# Mutating a nanobody against SufU

The target was the zinc-dependent sulfurtransferase SufU.

Target sequence: MQLDDLYRQVIMDHYQHPRNQGRIEGDALSIDMKNPTCGDEITLQLQIEDNIVKDVRFKGVGCSISMASASMMTEAIKGKTVEEALILSEEFRKMMKGEEVDDEELGDLESLAGVSKFPARIKCATLAWHAFERSAK

Starting nanobody, numbered sequentially along the chain: EVQLLESGGGLVQPGGSLRLSCAASGRSISDYLMAWFRQAPGKERELVSEILQNGITYYADSVKGRFTISRDNSKNTLYLQMNSLKPEDTAVYYCNALNLSRRDPSEYWGQGTLVTVSS

Computed backbone of the complex, before any changes:
Amino acid sequence: MQLDDLYRQVIMDHYQHPRNQGRIEGDALSIDMKNPTCGDEITLQLQIEDNIVKDVRFKGVGCSISMASASMMTEAIKGKTVEEALILSEEFRKMMKGEEVDDEELGDLESLAGVSKFPARIKCATLAWHAFERSAK
Amino acid sequence: EVQLLESGGGLVQPGGSLRLSCAASGRSISDYLMAWFRQAPGKERELVSEILQNGITYYADSVKGRFTISRDNSKNTLYLQMNSLKPEDTAVYYCNALNLSRRDPSEYWGQGTLVTVSS
């Protein structure tokens, strides 16, 4: 299997089988974000205890890239401290700018590296991350 | 290299219908994430609909239930059936083909076709 085919398969898997989709029952931080240029919308919910992201869920409607990115983000930040998750968010932003990043920490997010070359899609890929950053500050 | 040519735009009354076509050449559209974007005067270009390589579709909320994206791989053509048109749908509509590969990422745009919805 060619590397490019693997990247497509990872994005498709997260789009078709989103991780952490749904909502948190009980006390949770909730933030709504909308990308007015794409029409994508996401509600992100976080349960933070002792500075750790104990649970994270998302709901929304959006293009394949925005939904796959949200799925990957929730999987990557769950169980991390808020500080660790914010560091990962910065690595993702670097990747979206085309900068060199630490591939080991990105995991499935690396499949989105090609988006950096397509300005019309960068906002799709970053929507969930903006929601997280707003909720964590 | 892929070339995309849109057609089917025009002037239509509110409540009317139009079918946009995007004829592709150079490569098969089955290899791409295909999409329709639109840009209204004074606004940023926005994603209207997309169809994945496996046939799964997405629609912006503003058009869901009224627009249908489809493709015919034998004609190498992407379609957008637009029903129940509203003045808010007035825009230039663009066809887009995207391949998210790390080694050879590629994106192609058509020239656009104007849709005007007015009494």

All structures and effects on binding described here were computed, and none was tested by experiment.

## Step 1: N54S and L98Y

In the starting nanobody, the first template, N54 in CDR2 touched target M12, and L98 in CDR3 lay against target F118. The calculation strongly disfavored N54S with L98Y. No reliable binding pose emerged. Tyrosine may have been too bulky beside F118, although either mutation could have been responsible.

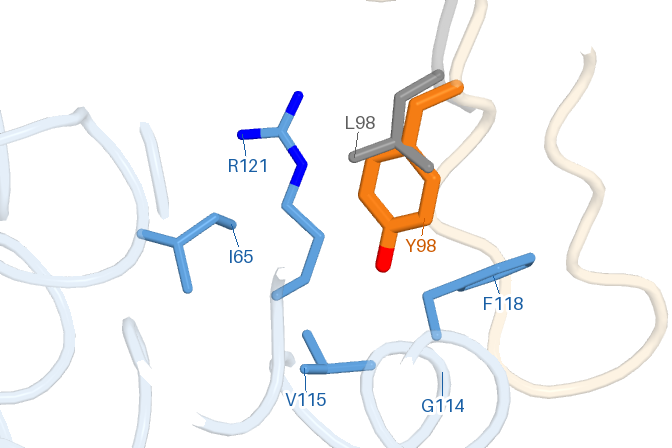
L98Y near target F118 and R121, with the old side chain gray, the new one orange and target residues blue. The close-ups each come from a single predicted structure, whose polar contacts are dashed; the text counts only contacts that most of the models share.

## Step 2: Y58M and L100I

Binder Y58 hydrogen-bonded to target D40 and touched G62 and C63, while binder L100 sat among target I11, I65, G114, V115 and F118. Predicted affinity was essentially unchanged, and the template stayed. M58 retained only G62, and I100 lost I65 and F118. The D40 hydrogen bond seemed dispensable, unless a new contact between binder R102 and target A113 compensated.

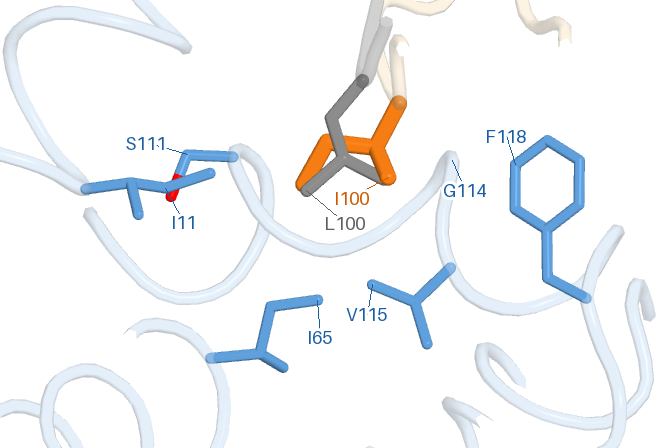
L100I among target I11, I65, V115 and F118.

## Step 3: L33H and S101Y

L33 in CDR1 grazed target S64 and R121, and binder S101 hydrogen-bonded to target D4. The pair underperformed badly in silico and was dropped. The complex could not be modeled with confidence. A large ring may have fitted poorly where serine made a short polar contact.

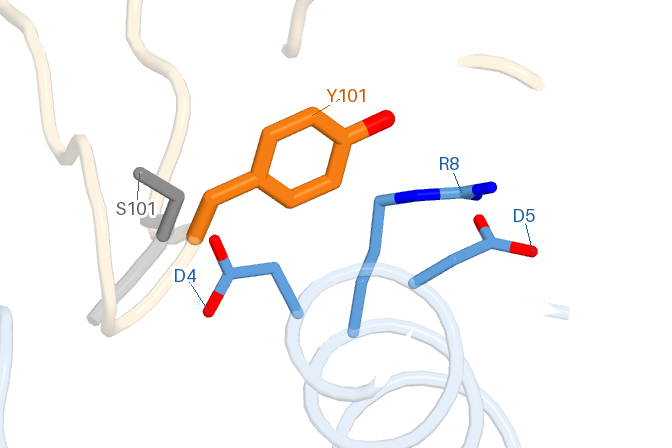
S101Y beside target D4, D5 and R8.

## Step 4: L98I and S106A

Both CDR3 residues faced target F118, L98 resting on it and S106 only brushing it. Predicted affinity was higher, and this design became the template. I98 and A106 made much the same contacts as before. Binder P105 gained target G114, while some contacts elsewhere disappeared, including binder L100 with target V115. The contacts did not explain the gain; isoleucine's branching near the backbone, or the alanine, may have helped shape the loop.

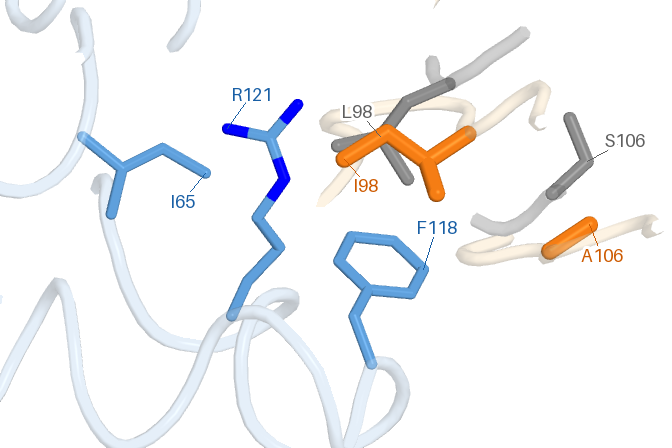
L98I and S106A with target I65, F118 and R121.

## Step 5: N54L, I56N and P105R

In CDR2, N54 touched target M12 and I56 touched target Q16. In CDR3, P105 lay against target G114, K117 and F118. The three mutations were heavily disfavored by the calculation and were not kept. No dependable pose remained. Losing proline may have loosened CDR3, and arginine would have brought positive charge near K117, but neither effect was isolated.

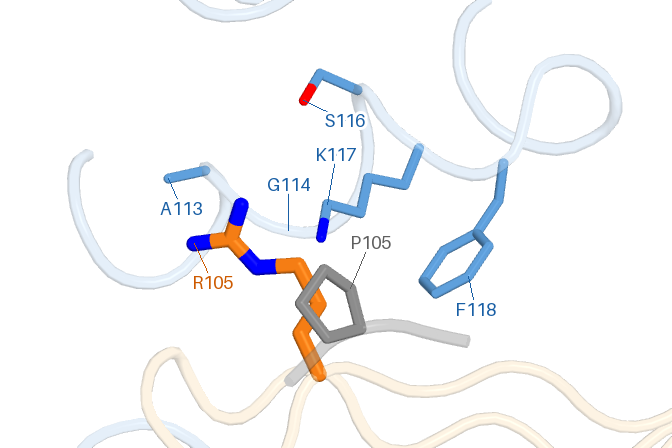
P105R near target G114, K117 and F118.

## Step 6: L33F and I98V

Binder L33 lightly touched target S64, I65 and R121, and binder I98 leaned on target F118. Predicted affinity fell sharply, leaving the template in place. The nanobody's placement became uncertain. Phenylalanine could have crowded the interface, or the shorter valine could have packed less well against F118.

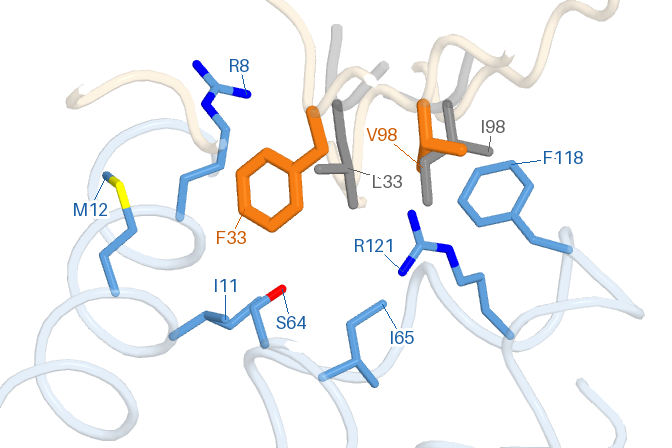
L33F and I98V with target S64, I65, F118 and R121.

## Step 7: L33M, Q53W and E107L

Binder L33 skimmed target S64, I65 and R121, binder Q53 skimmed target R8 and M12, and binder E107 contacted target F118. This variant underperformed in silico and was set aside. M33 now met I65, W53 lay against R8, and L107 kept F118. However, binder F37, L47 and L52 lost their respective contacts with target A120, R121 and M12, suggesting that the new packing came at the expense of fit elsewhere.

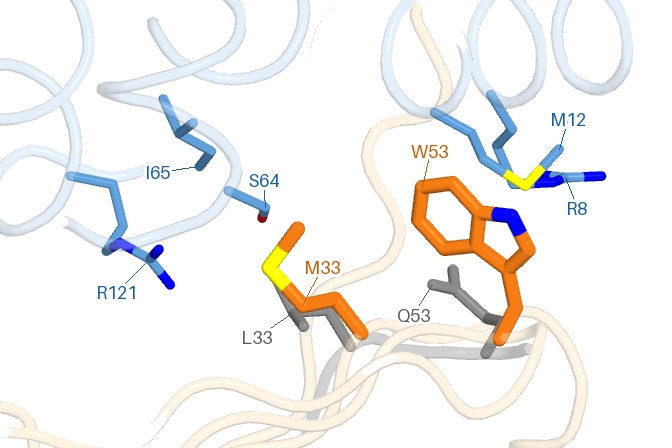
L33M and Q53W near target R8, M12 and I65.

## Step 8: I98H and P105M

Binder I98 and P105 both touched target F118, with P105 also reaching G114 and K117. The calculation disfavored the pair by a wide margin, so neither was retained. It found no convincing pose. A more polar residue at 98 and a more flexible one at 105 plausibly disturbed the hydrophobic packing around F118.

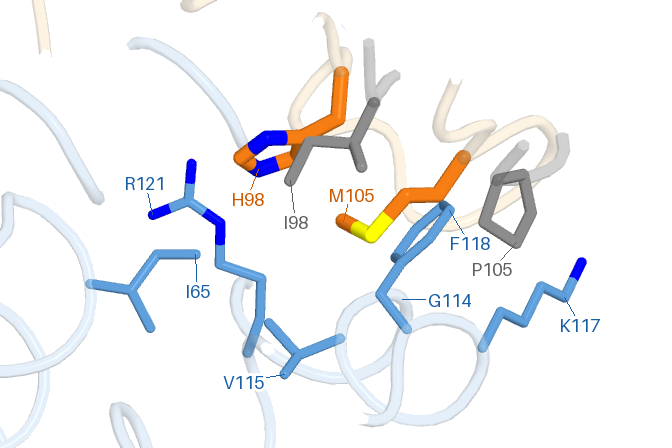
I98H and P105M around target G114, K117 and F118.

## Step 9: L100I and P105M

In the template, L100 contacted target I65 and F118, and P105 contacted target G114, K117 and F118. Predicted affinity was lower, and the template stood. I100 added target I11, and binder R103 formed a salt bridge with target D4, but M105 lost F118. Since L100I had been part of a neutral pair in step 2, replacing proline was the likelier cause.

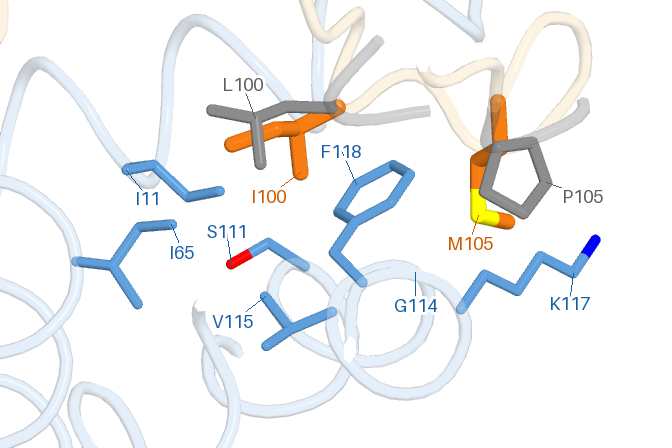
L100I and P105M with target I11, I65, K117 and F118.

## Step 10: I98L and N99S

Binder I98 rested on target F118, and its neighbor N99 hydrogen-bonded to target R8. Restoring leucine while shortening residue 99 gave a much lower predicted affinity, and both mutations were discarded. There was no trustworthy pose to inspect. The result fitted a preference for isoleucine at 98, though the serine's share was unknown.

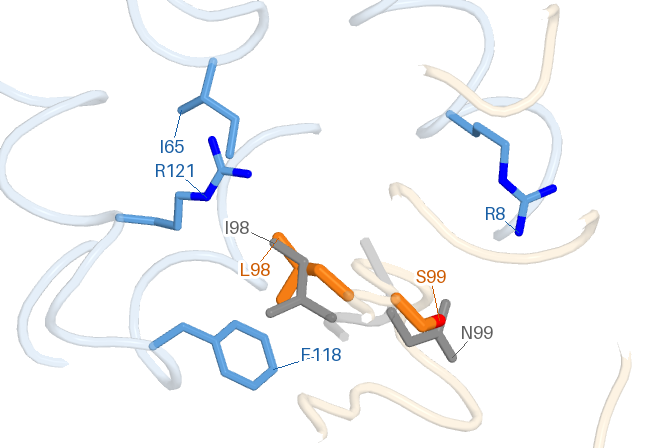
I98L and N99S near target R8 and F118.

## Step 11: S28T, L52T and N54E

S28 in CDR1 had no stable contact with the target. In CDR2, L52 touched target M12, Y15 and S64, and N54 touched M12. The combination was favored by the calculation and became the template. T28 still made no stable contact, and T52 kept only M12. E54 held M12 and added a salt bridge to target R8, which lost its hydrogen bond to binder N99. Pairing a carboxylate with this arginine was a plausible source of the gain, but was not tested alone.

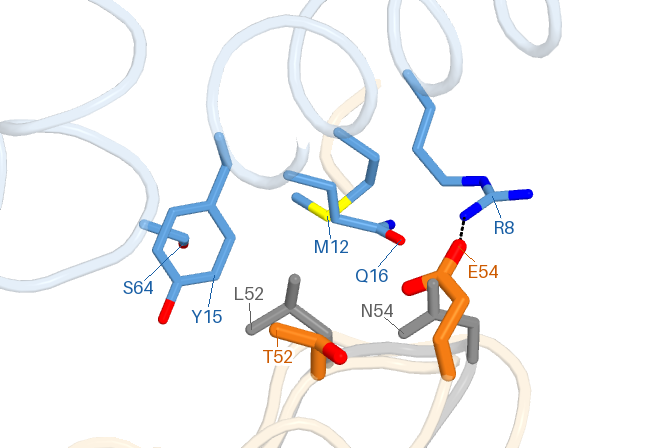
L52T and N54E facing target R8, M12 and Y15.

## Step 12: E54R and R103L

Binder E54 paired with target R8 and touched M12, while the backbone of binder R103 hydrogen-bonded to target D4. In silico, the variant greatly underperformed the template, which was retained. R54 hydrogen-bonded to target Q16 but lost both R8 and M12. L103 preserved the backbone bond and added packing against target L3 and D4. The charge reversal near R8 therefore seemed the more probable liability.

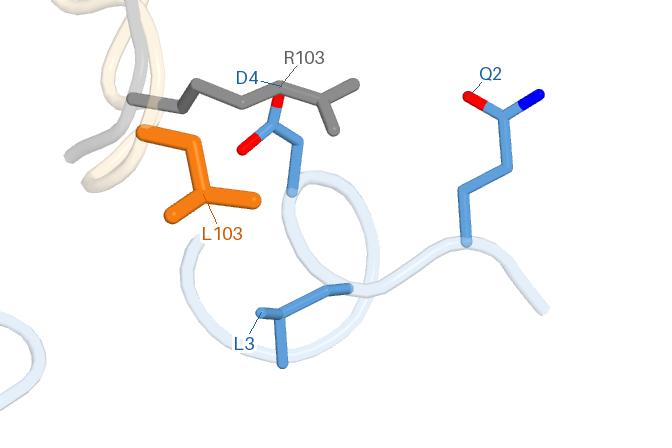
R103L beside target Q2, L3 and D4.

## Step 13: T52S and I98M

Binder T52 sat against target M12, and binder I98 against target F118. Predicted affinity was far lower, and the mutations were not carried forward. S52 scarcely reached M12, whereas M98 touched both F118 and target R121. Binder D61 also came close to the similarly charged target E41. Both mutations removed a β-branched side chain, so a loss of compact, restrained packing may have outweighed methionine's longer reach.

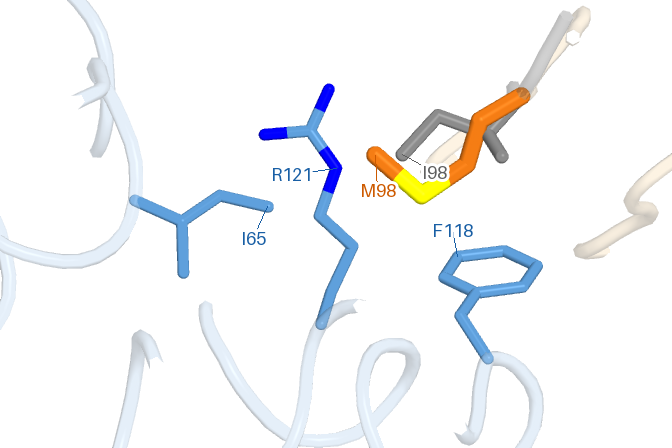
I98M among target I65, F118 and R121.

## Step 14: I98R and E107D

Binder I98 and E107 both lay against target F118. These mutations were strongly disfavored by the calculation and were dropped. Modeling gave no well-defined complex. Arginine would have put a charge on a hydrophobic patch near target R121, and aspartate may have been too short to reach F118.

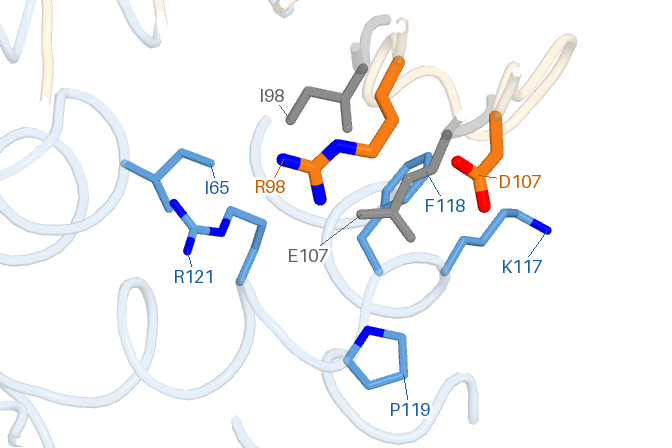
I98R and E107D near target K117, F118 and R121.

## Step 15: E50Q and P105W

Binder E50 touched target C63, hydrogen-bonded to the backbone and side chain of S64, and formed a salt bridge with R121. Binder P105 contacted target K117 and F118. Predicted affinity dropped steeply, and the template was kept. No pose could be assigned confidently. Neutralizing E50 would have removed its salt bridge, and tryptophan may have distorted CDR3; either could have sufficed.

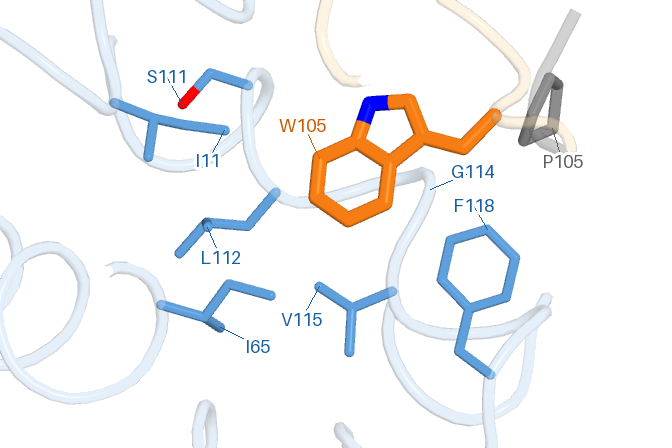
P105W with target I65, G114, V115 and F118.

## Step 16: I56N and N99T

Binder I56 lay against target Y15 and Q16, while binder N99 only grazed target F118. The pair outperformed the template in silico and replaced it. N56 kept Y15 and gained a hydrogen bond to Q16, while T99 remained at the margin of F118. An amide probably suited the polar Q16 better than a hydrocarbon did, though T99 may also have contributed. I56N had appeared in step 5 too, showing that a disfavored combination need not rule out each of its members.

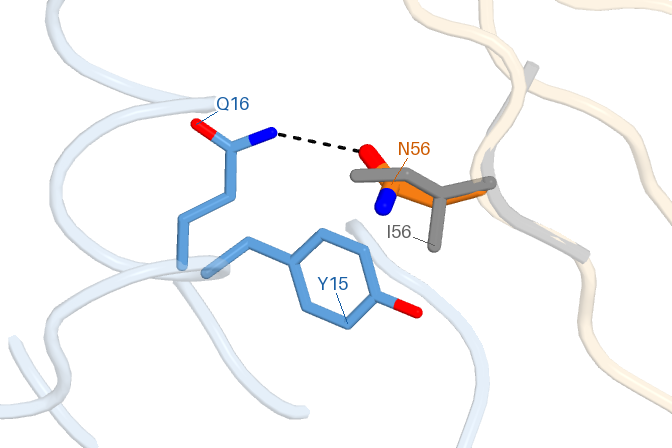
I56N beside target Y15 and Q16.

## The resulting design

The best design came from step 16 and carried S28T, L52T, N54E, I56N, L98I, N99T and S106A. Its predicted affinity was far higher than that of the starting nanobody, and its interface was modeled with confidence.

Final sequence: EVQLLESGGGLVQPGGSLRLSCAASGRTISDYLMAWFRQAPGKERELVSEITQEGNTYYADSVKGRFTISRDNSKNTLYLQMNSLKPEDTAVYYCNAITLSRRDPAEYWGQGTLVTVSS

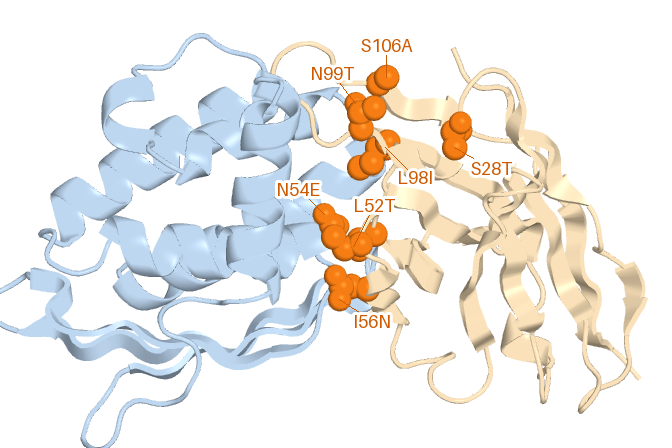
The final complex, with the target pale blue, the binder pale orange and the mutated side chains as orange spheres.

## What the predictions favored

Around target F118, the predictions favored compact, restrained side chains in CDR3: isoleucine at 98 and proline at 105. Binder L100 supplied aliphatic packing against target I11 and I65.

In CDR2, they favored complementary charges and hydrogen bonds. Acidic E50 and E54 faced target R121 and R8, respectively, the N56 amide met target Q16, and the small, branched T52 touched target M12. Binder S101 and the R103 backbone bonded to target D4. Salt bridges from binder R102 to target E110 and from framework E44 to target K123 were also modeled, although neither binder residue was varied.

The mutations to avoid, judged only in combinations, were replacing I98 or P105, removing the negative charge at 50 or reversing it at 54, and placing rings at 33 or 101. Added contacts alone did not ensure higher predicted affinity, particularly when existing packing was lost.